The binder covered a broad face of a transglutaminase-like domain-containing protein from Thermococcus. That surface was built largely from strands and adjoining loops, with exposed backbone and histidines among hydrophobic side chains. The binder was a 63-residue minibinder with a long opening loop and two helices.

Target sequence: MVDYISGFHDDVCRVILCNNGQRIILYKVPPLAISKYIIPDIANRLVANIKLNDKKGLQKLHRDLLKEICYIPTITIKDNNELHPLNTIGQRCGNCLQISILEASILRGLGFSEREVYVFLLLHKGESVFEASHAVCGVFLEKKEICLENEVIILDPSNLKTCSISLLKLLLTHNIHTFFNDKIAFLVEILK

Starting binder: DDDDDDDDDLDGYNFRDGFRRLSRSQARRLRRILDQLYDSIRKNGANSEKTDRLFLQLLSFFM

In silico complex, binder last:
């Protein structure tokens, strides 16, 4: 069972005390430098007239996008401007970060609010060290304040099938250190 | 592989196929950056220049 202790929303750090003794600290911060690459206006140039109110619509969007934009995990970004969604569209391929930013941009432009769509930076932890990094786009469909019980629909550039996970489980099982969009960013610290 | 992993049973899948592997030296550097990032958050605030610079260093592991 998870005990939740938080201050008020705006700019307030949230502290969550888990029954297993872990603490999860969320810092709400101004948009990060990378947040400027989530560009809602891109949706007007690519996709129109799609209603995406459920998992099925998100699954269709994700599959259709990956038909147009090839996922190439070995792409190395050398200049931050390569994160721009128009660069990803123009080259018709991208790594996990480029595609996640593009997907978030499209969804924001299609009317998903700043509370519903984020890019998540994930770390996979081995026994004592981080073994790998990944980025995905995550969507909260419940249209309510972010809370730990919220289901996140994961649009993973490496996987044509979307999946679901609670925010709490995502935070505990992947050492997520940020999730952000064009308006809001969270930094995440997990303590024993 | 049920990586963490109470969520893989029904709708969840292992994200492992998409992960970019880190060398041991990259992993050690990442750990140092994360320790410094959270130390800076506590000392200087989440909204400080030092915290911003450390976050940009963290980003390099995803680019």
């Amino acid at each position: 069972m998870v005990d939740y202790i938080s201050g008020f929303h705006d700019d307030v750090c949230r502290v969550i005390l888990c029954n297993n003794g872990q603490r999860i600290i969320l810092y709400k911060v101004p948009p990060l430098a990378i947040s400027k690459y989530i560009i809602p206006d891109i949706a007007n140039r690519l996709v129109a007239n799609i209603k995406l109110n459920d998992k099925k619509g998100l699954q269709k969007l994700h599959r259709d996008l990956l038909k147009e934009i090839c996922y190439i995990p070995t792409i190395t970004i050398k200049d931050n401007n390569e994160l721009h969604p128009l660069n990803t569209i123009g080259q018709r391929c991208g790594n996990c970060l480029q595609i996640s930013i593009l997907e978030a941009s499209i969804l924001r432009g299609l009317g998903f609010s700043e509370r519903e769509v984020y890019v998540f930076l994930l770390l996979h932890k081995g026994e004592s060290v981080f073994e790998a990094s990944h980025a995905v786009c995550g969507v909260f469909l419940e249209k309510k304040e972010i809370c730990l019980e919220n289901e996140v629909i994961i649009l993973d550039p490496s996987n044509l099938k979307t999946c679901s996970i609670s925010l709490l489980k995502l935070l505990l099982t992947h050492n997520i250190h940020t999730f952000f969009n064009d308006k809001i960013a969270f930094l995440v610290e997990i303590l024993k | 592989d049920d990586d963490d992993d109470d969520d893989d049973d029904l709708d969840g899948y292992n994200f492992r196929d998409g992960f970019r592997r880190l060398s041991r030296s990259q992993a050690r550097r990442l750990r140092r950056i994360l320790d410094q990032l959270y130390d800076s958050i506590r000392k200087n605030g989440a909204n400080s220049e030092k915290t911003d610079r450390l976050f940009l260093q963290l980003l390099s592991f995803f680019m």

All structures, and every rise or fall in binding, came from computation and were never checked by experiment. Each design was compared with the parent sequence, meaning the best one so far. Edited residues belong to the binder, and the partners they touch belong to the target.

The first design combined G12T and Y13W, at loop positions without steady target contact. Computed binding stayed about level. W13 packed against I154, D156 and C163 and hydrogen-bonded to D156, but binder F15 lost L122, possibly offsetting that gain.

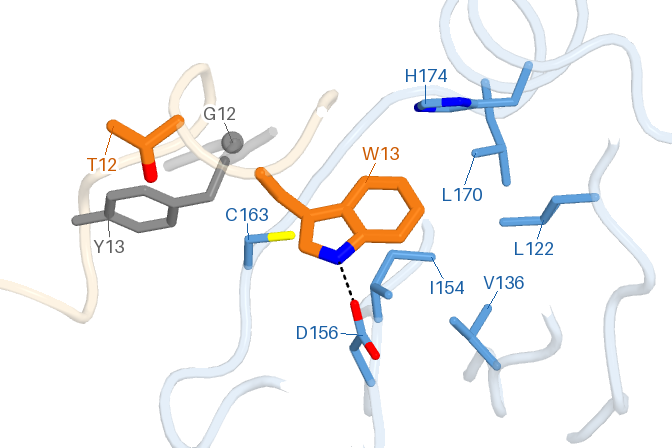
Y13W and G12T near target I154, D156 and C163, with old side chains gray, new ones orange and target residues blue. Here and below, any dashes link polar atoms that lie close in one sampled model; the discussion ignores those that don't recur across predictions.

Next came D4E, at a loop residue with no lasting partner, and L58E, where the second helix grazed H177. The design ranked far lower and could not be placed reliably on the target. A charge replacing a helical leucine may have disturbed the binder's own packing.

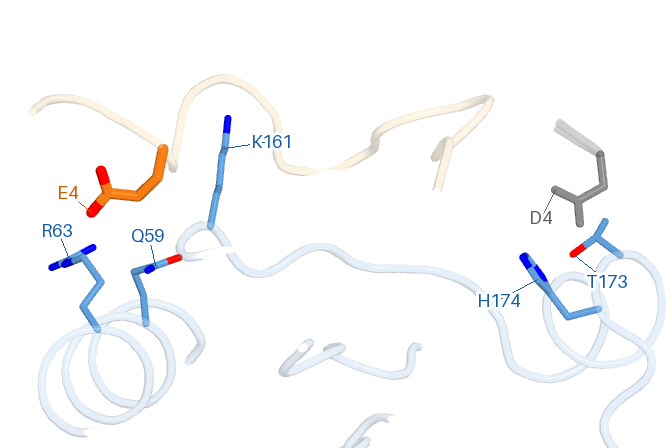
D4E, laid onto the parent's pose, with target K161, T173 and H174.

L22M changed a loop residue lying on F130, E131 and A132, while M63F changed the terminal residue, which touched I77, N80 and N95. Computed binding went down. The pose shifted, M22 lost F130, and F63 kept only I77, perhaps because a rigid ring fitted less well than flexible methionine.

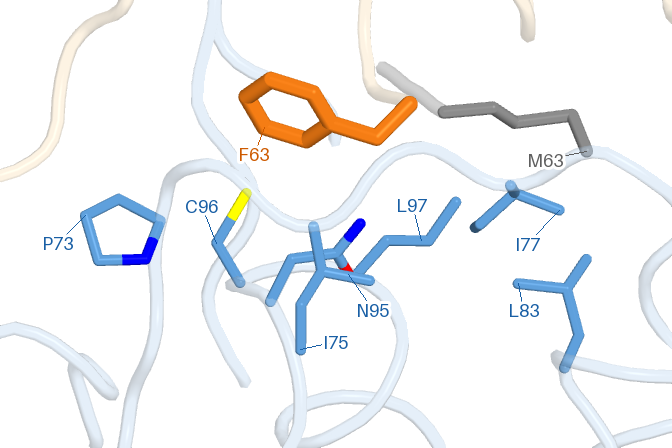
M63F with target I77, N95 and L97.

In the first helix, I41 rested on Y27 and L187; in the second, L56 skimmed A33. I41K with L56V was predicted to destabilize the complex. V56 made no steady contact and K41 lost L187, suggesting that lysine suited this hydrophobic spot poorly.

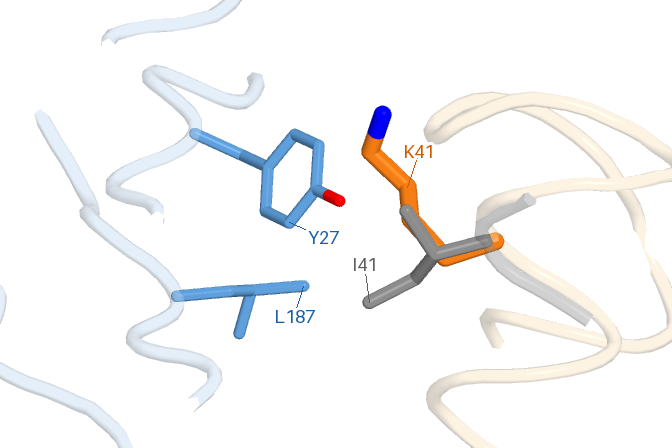
I41K with target Y27 and L187.

The following design carried R20K, L22I, A46P and L59F. R20 had hydrogen-bonded to the backbones of I75 and S133, L22 lay along F130 to A132, A46 touched V29, and L59 touched I34. It ranked higher and became the parent sequence. F59 added L32 and L121, P46 added C13 and P30, and I22 traded F130 for S133. K20 lost I75 but kept its backbone bond to S133. Fuller hydrophobic packing probably helped, though no edit was tested alone.

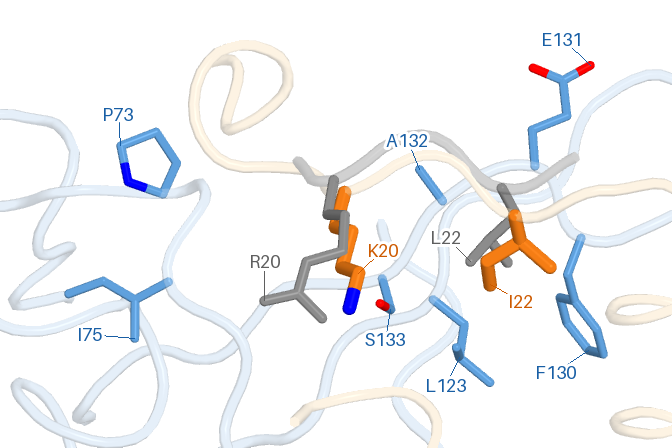
L22I and R20K with target I75, E131, A132 and S133.

Y38R replaced a first-helix ring that packed on L187 through E189 and hydrogen-bonded to H177 and the V188 backbone. It came with M63Q, where methionine touched I77 and L97. Computed binding dropped sharply. R38 formed a salt bridge with E189 but lost the other partners, and Q63 lost L97 and the backbone bond to I77. The charge pair apparently could not replace that packing and hydrogen bonding.

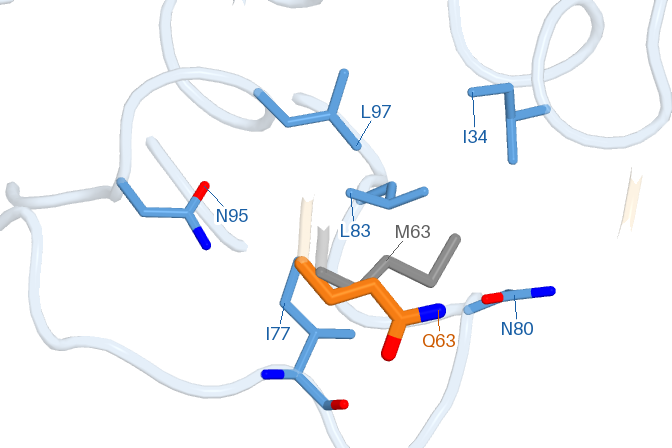
M63Q with target I77, N80 and L97.

R31Q removed a positive charge near K125 from a residue touching F130, and F62I replaced a ring nestled among L121, L122, L123, S133 and H134. This design ranked much lower, with no dependable pose. Isoleucine may have been unable to fill the ring's pocket, although R31Q could also have contributed.

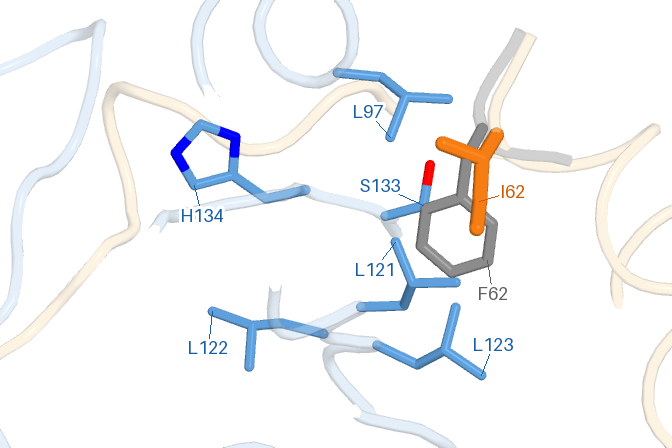
F62I with target L121, L122, L123, S133 and H134.

F62Y altered that same ring, alongside F19W in the loop, where phenylalanine covered L122 to H124 and A132 to H134. The pair was predicted to stabilize the complex, and both edits were carried forward. W19 kept the same partners, while Y62 gained hydrogen bonds to H177 and the L122 backbone. Its hydroxyl plausibly satisfied polar groups within an otherwise hydrophobic pocket.

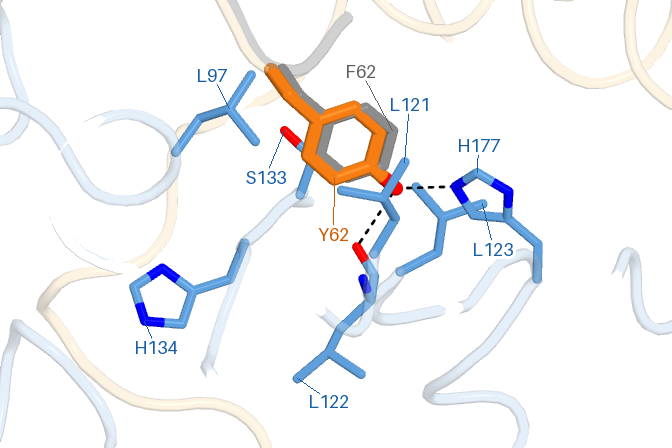
F62Y with target L121, L122, H134 and H177.

D4E, at a residue now brushing K56, was then paired with R42M. The first-helix arginine had hydrogen-bonded to Y27 and formed a salt bridge with E189. The ranking hardly moved. E4 had no steady partner and M42 simply packed on Y27, so the salt bridge appeared replaceable.

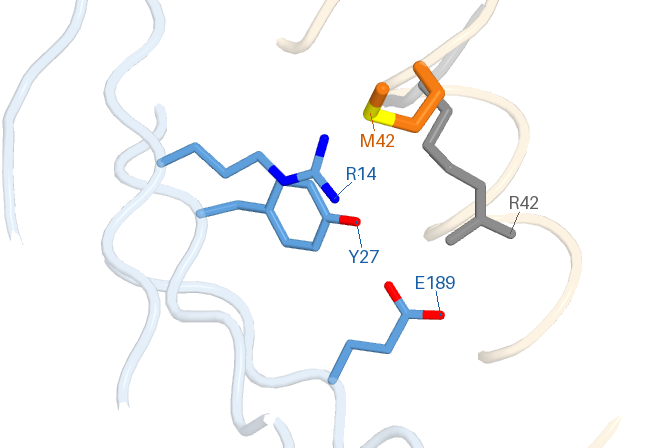
R42M with target Y27 and E189.

I41V shortened the side chain on Y27 and L187, and L56F enlarged one just reaching A33 and N80. Computed binding was essentially unchanged. V41 retained both partners, consistent with a smaller hydrophobic residue sufficing, and F56 only grazed N80.

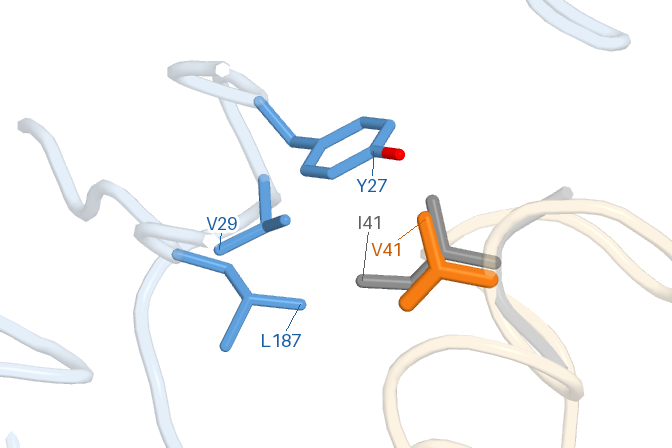
I41V with target Y27, V29 and L187.

Between the helices, N47 touched P30, while F55 in the second helix contacted V29, L32 and L187. With N47Q and F55L, computed binding went up, giving a new parent sequence. Q47 added V29, whereas L55 kept only L187. Binder Y38 gained packing and a hydrogen bond with H177, and binder R31 bonded to the S128 backbone. Less bulk may have let the helices settle differently.

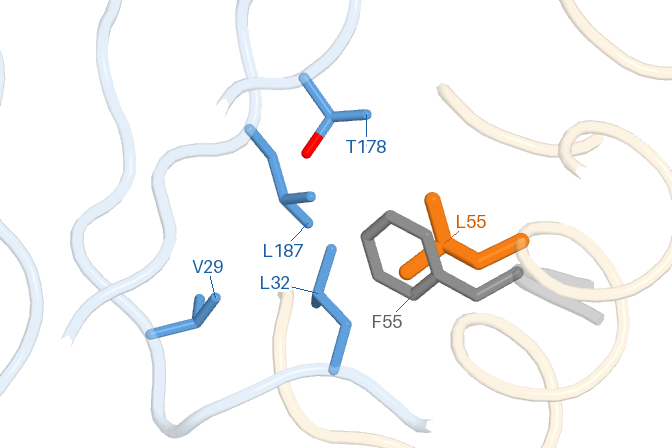
F55L with target V29, L32 and L187.

Another second-helix design joined F59R, at the ring on L32, I34 and L121, with F61Q, at a residue whose backbone bonded to S133. It was predicted to destabilize the complex greatly. Q61 still hydrogen-bonded to S133, but R59 lost L32 and put a charge against hydrophobic side chains, a likely penalty.

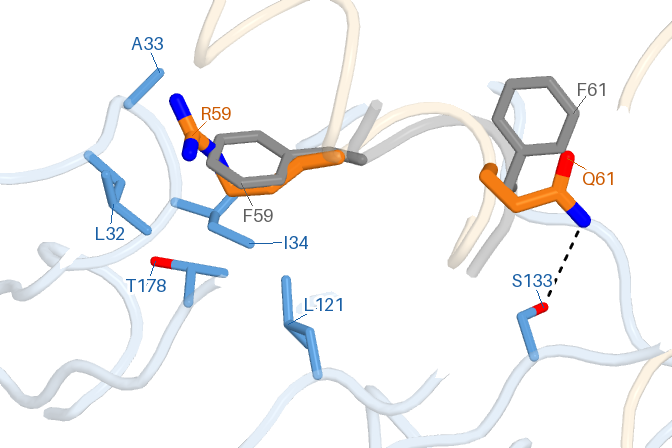
F59R and F61Q with target L32, I34, L121 and S133.

Y13F, G18P, L34K and F61Y were tried together. Y13 now packed around I154 and C163 and hydrogen-bonded to D156, and L34 in the first helix touched F130 and H177. The backbones of G18 and F61 bonded to Y71 and S133, respectively. The result ranked far below the parent sequence. P18 and Y61 preserved those backbone bonds, but F13 lost its hydrogen bonds and K34 lost F130. Lysine beside that aromatic ring was one plausible cause among several.

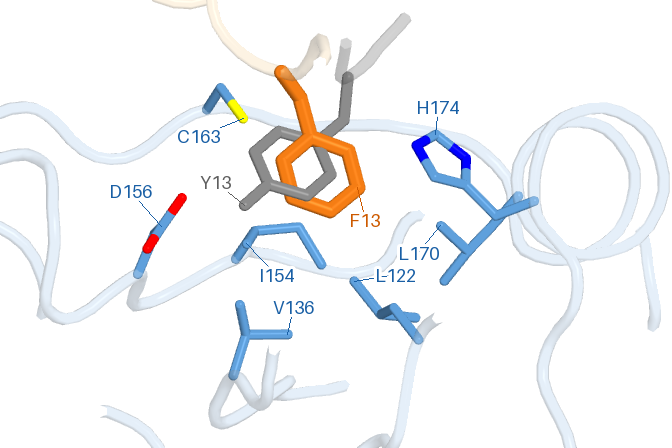
Y13F with target I154, D156, C163 and H174.

The next set was W19I, R31D, L34M and F59I. W19 spread across L122, H124, A132 to H134 and H174, and R31 bonded to S128 near K125. L34 touched F130 and H177, and F59 covered L32, I34 and L121. Computed binding fell. The pose moved, I19 retained only A132 and H134, M34 lost F130, and I59 lost L121. Thinner packing seemingly outweighed a new salt bridge between D31 and K125.

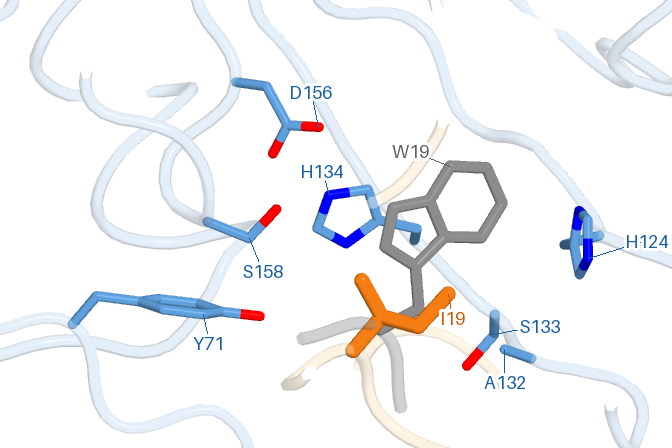
W19I with target H124, A132, S133 and H134.

D8K, Y13E and F15G changed the opening loop, accompanied by R53E at a helical position with no steady contact. D8 had touched C163, Y13 a wide patch around D156, and F15 both H124 and A132. The design ranked about the same. E13, G15 and E53 had no steady partners, and K8 merely brushed S164. Binder L10 and R16 picked up H174 and H124, respectively, so the loop may have compensated by rearranging.

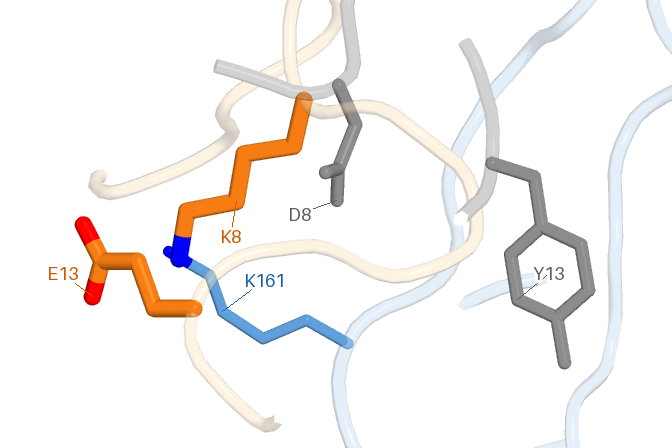
Y13E and D8K with target K161, the old binder laid onto the new pose.

D4E and L56K changed residues that only skirted K161 and A33, respectively. This combination ranked lower. E4 had no steady contact and K56 packed on A33, which left the decline unexplained.

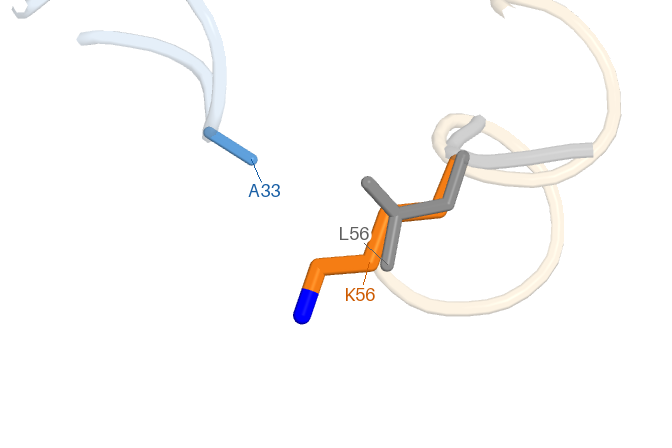
L56K with target A33.

N14H changed a loop residue lightly touching H174, and Y62M replaced the ring that sat among L121 to L123, S133 and H134 and bonded to the L122 backbone. Computed binding went down steeply. H14 behaved like the asparagine, but M62 scarcely reached L121 and S133, and neighboring binder residues lost contacts too. As with isoleucine, this suggested that the pocket needed an aromatic ring.

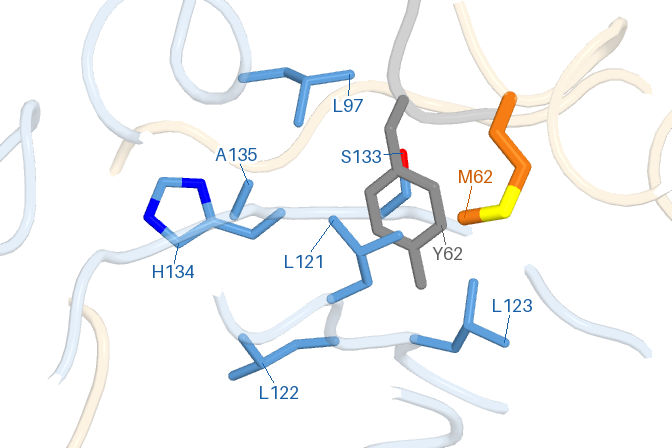
Y62M with target L121, L122, S133 and H134.

The best design carried F19W, R20K, L22I, A46P, N47Q, F55L, L59F and F62Y. It ranked far above the start, and its interface was predicted with confidence.

Final binder: DDDDDDDDDLDGYNFRDGWKRISRSQARRLRRILDQLYDSIRKNGPQSEKTDRLLLQLFSFYM

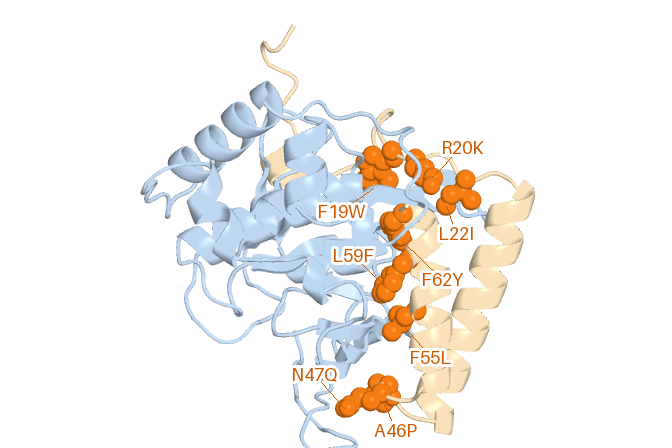
The final complex, with the target pale blue, the binder pale orange and changed side chains as orange spheres.

Although the edits were always tested in groups, the predictions favored aromatic residues against the target's strands. These were tyrosine at binder position 62 beside L121 to L123, tryptophan at 19 over H124 and H134, and phenylalanine at 59 on L32, I34 and L121. Tyrosine at 38 supplied both packing and hydrogen bonds around H177 and V188.

Around those rings, the favored designs kept the backbones of binder residues 20 and 22 paired with target S133 and E131. They had leucine at 34, isoleucine or valine at 41, and methionine at 63, whose backbone bonded to I77. Positions 13, 15 and 42 appeared more forgiving. The predictions argued against removing the rings at 19, 38, 59 or 62, placing charges at 34, 41, 58 or 59, and trading hydrophobic packing for a salt bridge at 38.